Side-chain preferences of a minibinder against a DsbD N-terminal domain

A proline in a loop of the target lay at the centre of this site, surrounded by side chains from the second and third helices of a 68-residue minibinder. The target was the thiol:disulfide interchange protein DsbD N-terminal domain-containing protein from Flavobacteriaceae.

Target sequence: MKIKFLIVFAILFLNHDSWAQYDLIRPEMQRKVAEASVKLKVLDCHSLDPLSLNALVLWSQDKSQLAVIMKINLLPGWHIYSFVPKTQPYIPTELLLELPKGIYKIGDWIKPMDEAYNDGVYIYHGVQTFVHYLKVTNSNYSNELTCGIYYQTCDLNKCYPPNEKLIKLKL

Starting binder: MEEEKKKEYLKEFEELIEEAKKYGGDEESLEEMKQVFLNLLKEGKLDEAYIFLMAMGFYAERYARKAQ

The predicted pose of the binder on its target:
Amino acid sequence: MKIKFLIVFAILFLNHDSWAQYDLIRPEMQRKVAEASVKLKVLDCHSLDPLSLNALVLWSQDKSQLAVIMKINLLPGWHIYSFVPKTQPYIPTELLLELPKGIYKIGDWIKPMDEAYNDGVYIYHGVQTFVHYLKVTNSNYSNELTCGIYYQTCDLNKCYPPNEKLIKLKL
Amino acid sequence: MEEEKKKEYLKEFEELIEEAKKYGGDEESLEEMKQVFLNLLKEGKLDEAYIFLMAMGFYAERYARKAQ
Repeated sequence: MKIKFLIVFAILFLNHDSWAQYDLIRPEMQRKVAEASVKLKVLDCHSLDPLSLNALVLWSQDKSQLAVIMKINLLPGWHIYSFVPKTQPYIPTELLLELPKGIYKIGDWIKPMDEAYNDGVYIYHGVQTFVHYLKVTNSNYSNELTCGIYYQTCDLNKCYPPNEKLIKLKL
Repeated sequence: MEEEKKKEYLKEFEELIEEAKKYGGDEESLEEMKQVFLNLLKEGKLDEAYIFLMAMGFYAERYARKAQ
């Protein structure tokens, strides 16, 4: 009797996790991220390496939070996978984040709108921006973090093997 | 020429399915992939079948690398 009541109560609290993410972010961070995302440049790419990545990190004014901004540029005609159903052999994109001690995730990656493709697959193409907010409880242990992307890119004629690109960012 | 290509693609696809199973690929997912591939061949969509086959190669290789 008591155990069943506690389980139901715990489930109700878990349903609010996504809303807590937005309540924790400093108000100025969204504007800072929007402005920096526009200025962040990503190199041109070519058919042998159709995805270019760049990234930066921003501090909140009170130094209690960080934002990681990753920006990609995909060669026209090439895409990566946001969602792949189990009927399809393509490899979905994984966003990578390695954090030093004292720095922790706030929620999950904020991703751009994906696009429906064939056969229940969803993709990204063109220029795309991914954002992750972080809280800083102690900044004494490290001066960098690593972010990146694990992806498979294809055009209409061919697919490349999955690849990984990483960027180390000074804090 | 088209029928010979379908035969070659099917043979290679079956080998990749067995390789993925060998290294721990999910058999339900692999069976669903097989049905999609067979339908592409049946409909004569050889360009799409080739892309699917190529992607299957990378899928199977991913499992093989993890097993080592």

That proline, Pro89, belonged to the target loop that included Lys86 to Ile91. A second stretch of the target, Leu156 to Pro162, supplied a short strand and its flanking loop residues. All structures and binding outcomes here were computed, not measured. Each variant was made from, and compared with, the best design so far, called the reference.

Variant 1. The computed result for Y59R was essentially unaltered binding. Tyr59, in the binder's third helix, had rested against the target's Pro89. Arginine kept that contact and added hydrogen bonds to the backbone of Pro89 and Tyr90, while binder Ser29 gained a contact with target Lys86. The new bonds may only have repaid the cost of ordering and partly desolvating a flexible, charged side chain. The starting design remained the reference.

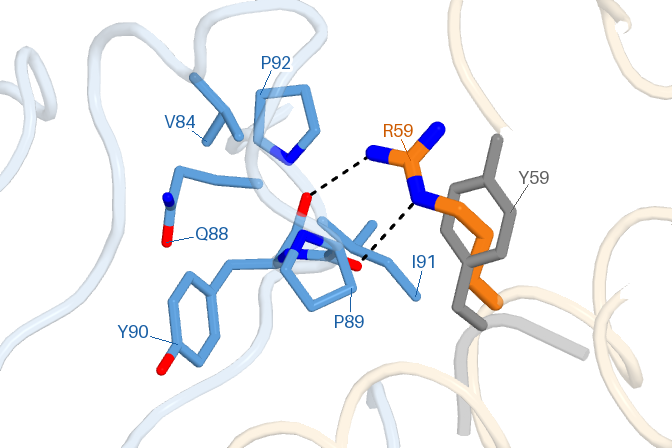
Y59R near target Gln88, Pro89, Tyr90 and Ile91, with the old side chain in gray, the new one in orange and target residues in blue. Each close-up shows one of several predicted models, with close polar atoms joined by dashes; the text counts only contacts that most of the models share.

Variant 2. The F58M variant was predicted to bind less tightly than the reference. The ring of Phe58, in the binder's third helix, had lain along target Cys159, Tyr160, Pro161 and Pro162. With methionine, the complex could not be modelled reliably. A flexible chain, though still hydrophobic, probably replaced a flat ring poorly on this aromatic and proline-rich surface. Phe58 stayed.

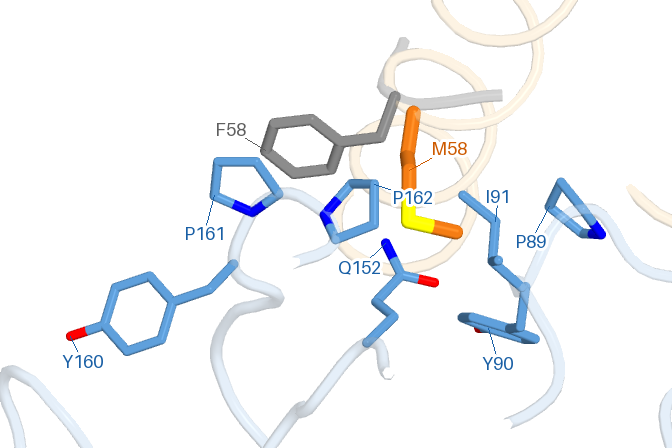
F58M with target Tyr160, Pro161 and Pro162.

Variant 3. M54Q against the reference gave the predicted advantage to the variant. Met54, in the binder's third helix, had touched Lys158 and Cys159 on the target strand. Glutamine preserved both contacts and formed a hydrogen bond to the Cys159 backbone. It has a similar reach to methionine but ends in an amide, which likely suited an available backbone group on the strand. M54Q was carried forward.

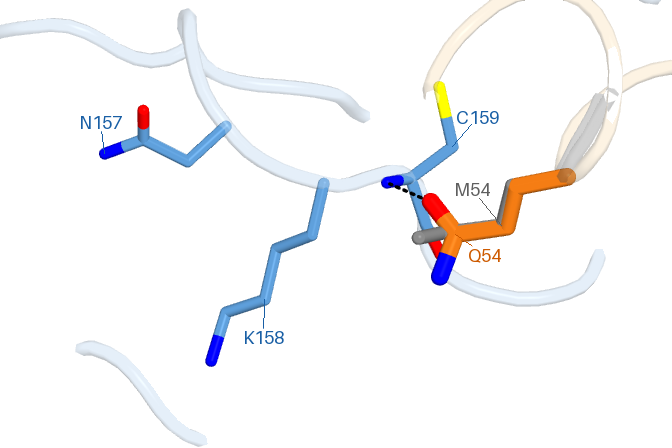
M54Q beside target Asn157, Lys158 and Cys159.

Variant 4. What M33T produced in the model was far weaker binding. From the binder's second helix, Met33 had extended across target Thr87, Gln88 and Pro89. No dependable bound arrangement emerged for the variant. Threonine was probably too short to cover this loop, and its branching near the backbone is also less favorable in a helix. The mutation was dropped.

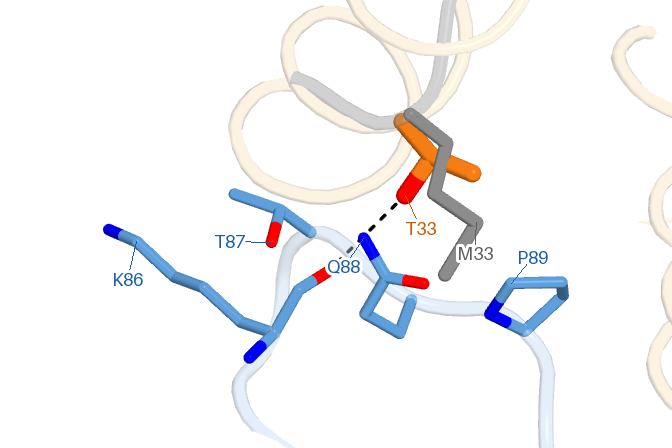
M33T beside the target loop from Lys86 to Pro89.

Variant 5. A55D was predicted to weaken binding greatly. The methyl group of Ala55, in the binder's third helix, had sat against target Pro89 and Tyr90. The aspartate variant could not be placed with confidence, but a plausible cause was the cost of burying a negative charge against those rings without a compensating partner. Ala55 was retained.

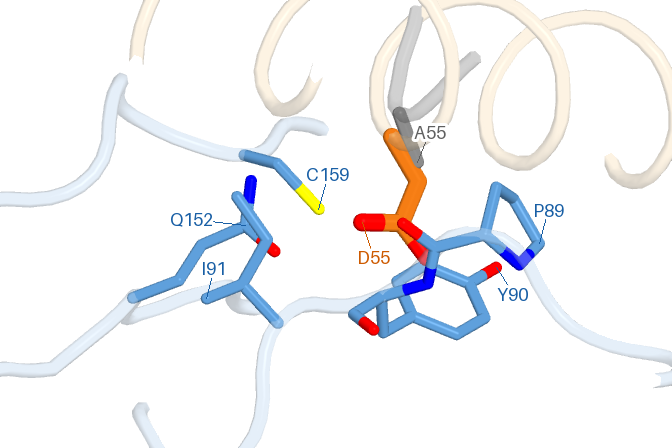
A55D with target Pro89, Tyr90 and Gln152.

Variant 6. For A55W, the calculation gave much weaker binding. Tryptophan offered ample hydrophobic surface where alanine had met target Pro89 and Tyr90, yet it yielded no trustworthy model of the complex. Together with the aspartate result, this suggested that space mattered here as well as polarity. The reference was unchanged.

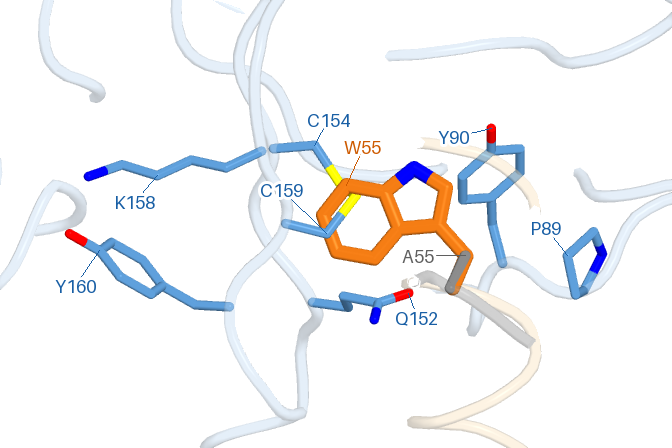
A55W with target Pro89, Tyr90, Gln152 and Cys159.

Variant 7. The M33Q variant was expected to hold the target less tightly than the reference. Glutamine maintained methionine's contacts with target Thr87 and Gln88 and added a hydrogen bond to the Lys86 backbone, but it lost Pro89. Nonpolar contact with the proline was apparently worth more than the new bond, a reading that also fitted threonine. The exchange that had helped beside the strand thus did not transfer to the loop, and Met33 stayed.

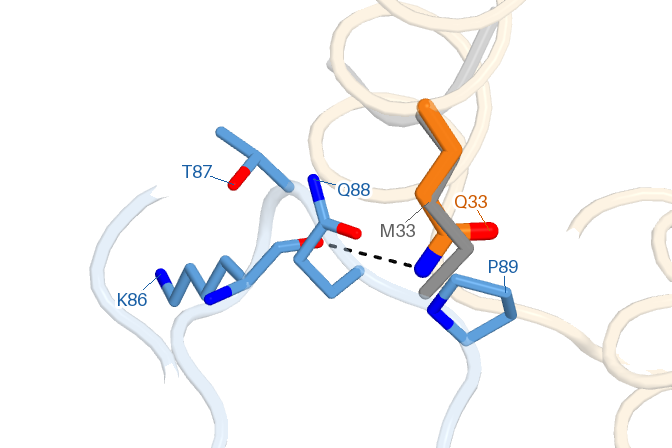
M33Q with target Lys86, Thr87, Gln88 and Pro89.

Variant 8. Comparing F58L with the reference gave a large predicted advantage to the reference. There, the binder's Phe58 covered target Cys159, Tyr160 and Pro161, whereas the placement of the leucine variant was uncertain. Since methionine had also fallen short, hydrophobicity alone seemed insufficient, and the ring's breadth and reach were the likely requirements. F58L was set aside.

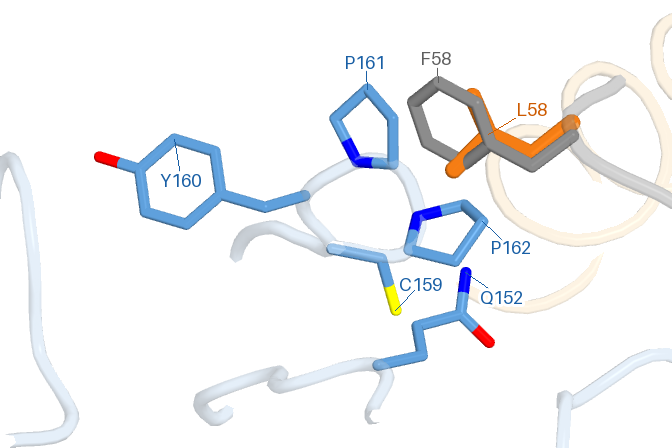
F58L along the target stretch from Cys159 to Pro162.

Variant 9. I51V produced tighter predicted binding. In the reference, Ile51 of the binder's third helix contacted target Asn157, and valine, one carbon smaller, did the same. The contacts therefore did not explain the gain, although a smaller side chain may have settled more easily against this loop. I51V joined M54Q in the new reference.

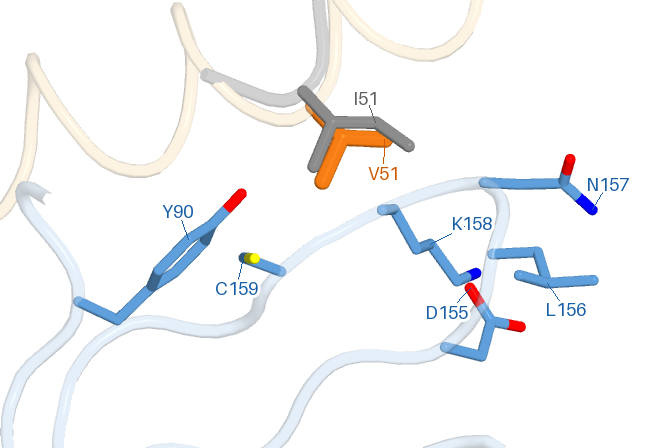
I51V near target Tyr90, Leu156 and Asn157.

Variant 10. In the calculations, A55Y weakened binding severely. A bulky phenol replaced the methyl group that had fitted against target Pro89 and Tyr90, and no convincing complex resulted. As with tryptophan, the ring probably held the binder's helix away from the target loop. The reference kept its alanine.

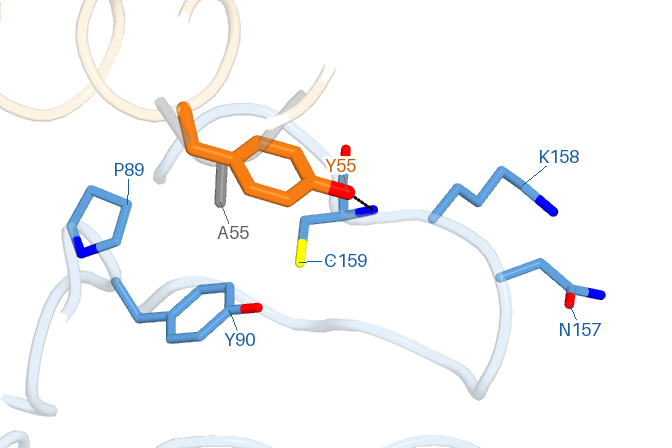
A55Y with target Pro89, Tyr90, Asn157 and Cys159.

Variant 11. The computed outcome for A55S was far weaker binding. Serine retained alanine's contacts with target Pro89 and Tyr90 and added a hydrogen bond to target Gln152, while binder Glu32 gained contact with target Lys86. These contacts did not account for the loss. One inference, consistent with every replacement tried here, was that a tight, water-excluding space tolerated neither extra bulk nor polarity. A55S was not kept.

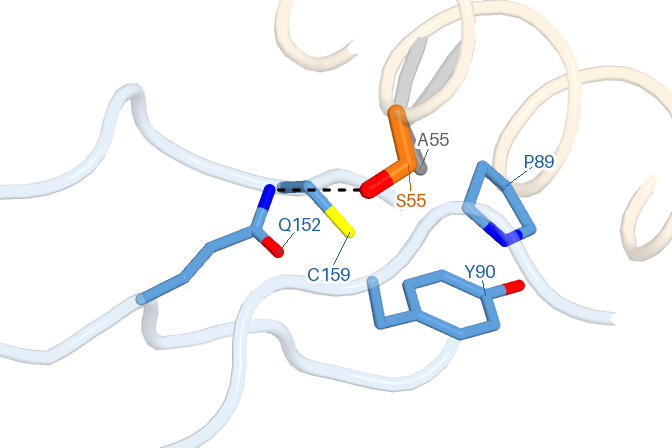
A55S with target Pro89, Tyr90, Gln152 and Cys159.

Variant 12. The F52I variant was predicted to bind much less tightly than the reference. Phe52, in the binder's third helix, had leaned on target Pro89, and the isoleucine variant gave no reliable structure for comparison. Aromatic faces pair well with proline rings, an interaction that a shorter, branched side chain presumably could not reproduce. Phe52 remained.

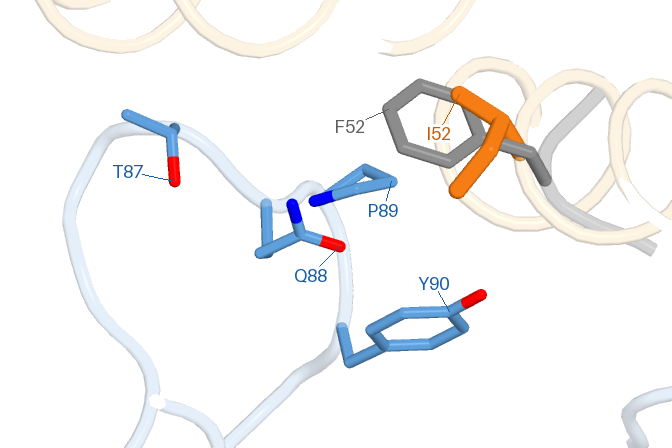
F52I beside the target loop from Thr87 to Tyr90.

Variant 13. Between F52P and the reference, the prediction strongly favored the reference. The mutation removed the aromatic ring that had met target Pro89 and left the binding mode unresolved. Proline also lacks the backbone amide hydrogen used in helical hydrogen bonds, so it may have distorted the helix that carried most of the interface. It was discarded.

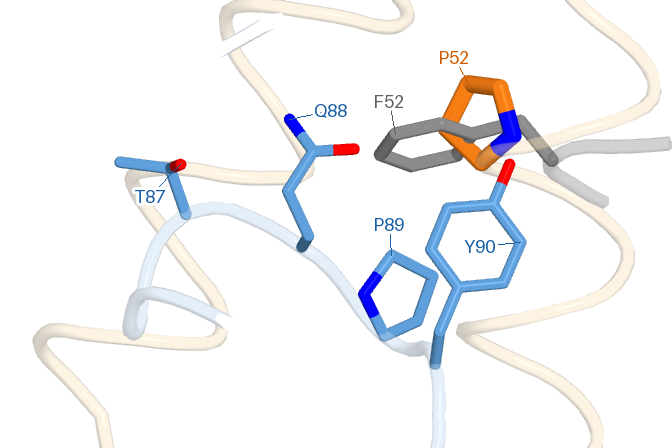
F52P with target Thr87, Gln88, Pro89 and Tyr90.

Variant 14. What Y59E brought was a steep fall in predicted binding. The binder's Tyr59 had contacted target Pro89, but glutamate's contacts could not be assigned with confidence. Arginine had been tolerated, so an aromatic ring was not essential. Glutamate is shorter and negatively charged, and it probably neither covered the proline nor suited the nearby backbone carbonyls, to which it could not donate hydrogen bonds. Tyr59 was retained.

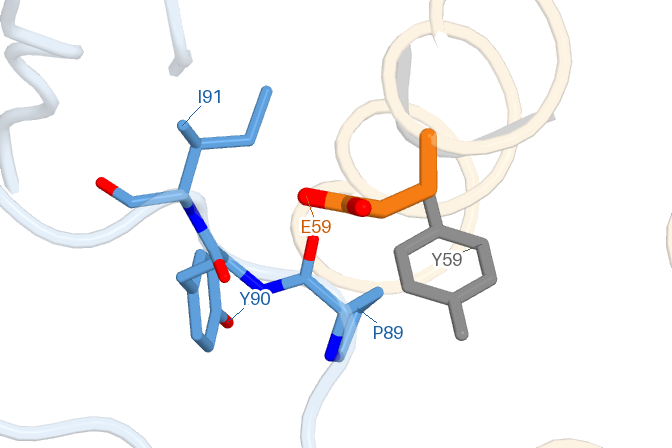
Y59E near target Pro89, Tyr90 and Ile91.

Variant 15. A64K was predicted to strengthen binding. Neither alanine nor lysine at this position in the binder's third helix made a lasting contact with the target, so the interface offered no direct explanation. An effect on the helix or on the binder's overall charge was possible. A64K was carried forward with M54Q and I51V.

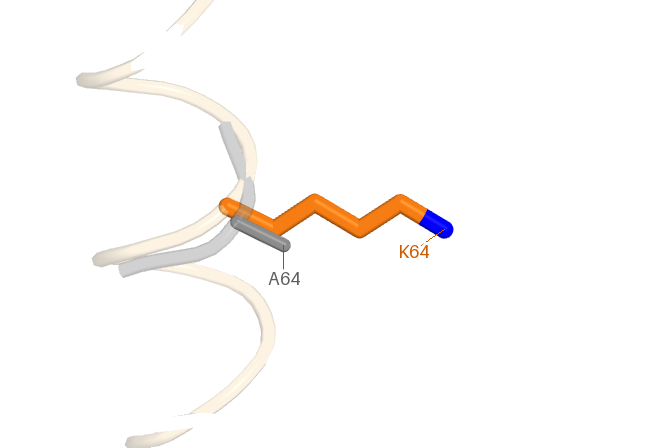
A64K on the binder, with no target residue close enough to be drawn.

Variant 16. For R62K, the computed result was tighter binding. Arg62, in the binder's third helix, had touched target Ile91 and formed a salt bridge with target Glu94, whereas lysine had no persistent partner on the target. The lost contacts did not explain the improvement, though exposed salt bridges often contribute little because water competes for both charges. R62K entered the reference.

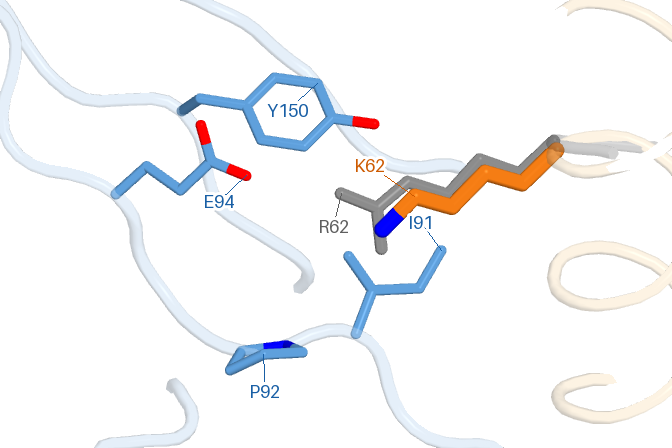
R62K with target Ile91, Pro92, Glu94 and Tyr150.

Variant 17. The F52M variant was modelled as binding less tightly than the reference. Methionine still reached target Pro89, as phenylalanine had, and the penalty was milder than those seen earlier for isoleucine and proline. An unbranched, helix-friendly chain apparently recovered part of what the aromatic face supplied. The binder kept Phe52.

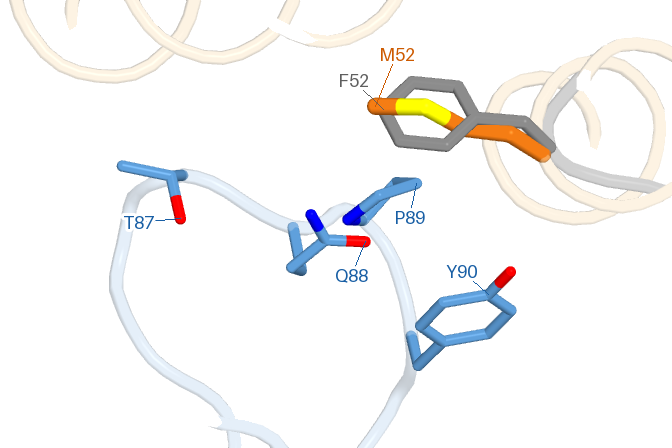
F52M beside target Thr87, Gln88, Pro89 and Tyr90.

The best design overall was variant 16, which combined I51V, M54Q, R62K and A64K. It ranked far above the start in predicted binding, and its interface was modelled with confidence.

Final binder: MEEEKKKEYLKEFEELIEEAKKYGGDEESLEEMKQVFLNLLKEGKLDEAYVFLQAMGFYAEKYKRKAQ

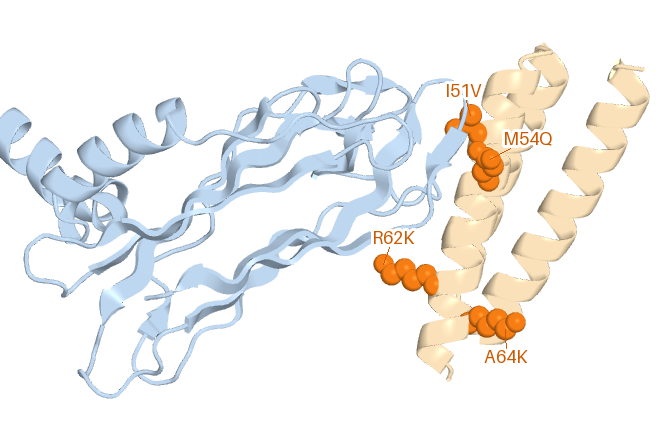
The whole final complex, with the target in pale blue, the binder in pale orange and the side chains that differ from the start as orange spheres.

The predictions favored a binder that enclosed the target's Pro89 with Met33, Phe52, Ala55, Met56 and Tyr59. Position 33 did best with a long nonpolar chain, 52 with an aromatic ring and 55 with alanine, while 59 accepted tyrosine or arginine. Along the target's Asn157 to Pro162, the preferred binder residues were valine at 51, a glutamine at 54 that bonded to the strand backbone, and phenylalanine at 58. Lysines at 62 and 64 were favored without lasting target contacts. Binder Glu28, which formed a salt bridge with target Lys86, was never varied, nor were Ser29, Glu32 and Met56, which also met the loop.

The predictions argued against extra bulk or polarity at binder position 55, nonaromatic replacements at 52 and 58, short or polar side chains at 33, and glutamate at 59. An added hydrogen bond came with better predicted binding at the strand, where packing was preserved, whereas around the target's Pro89 a close nonpolar fit appeared to count for more.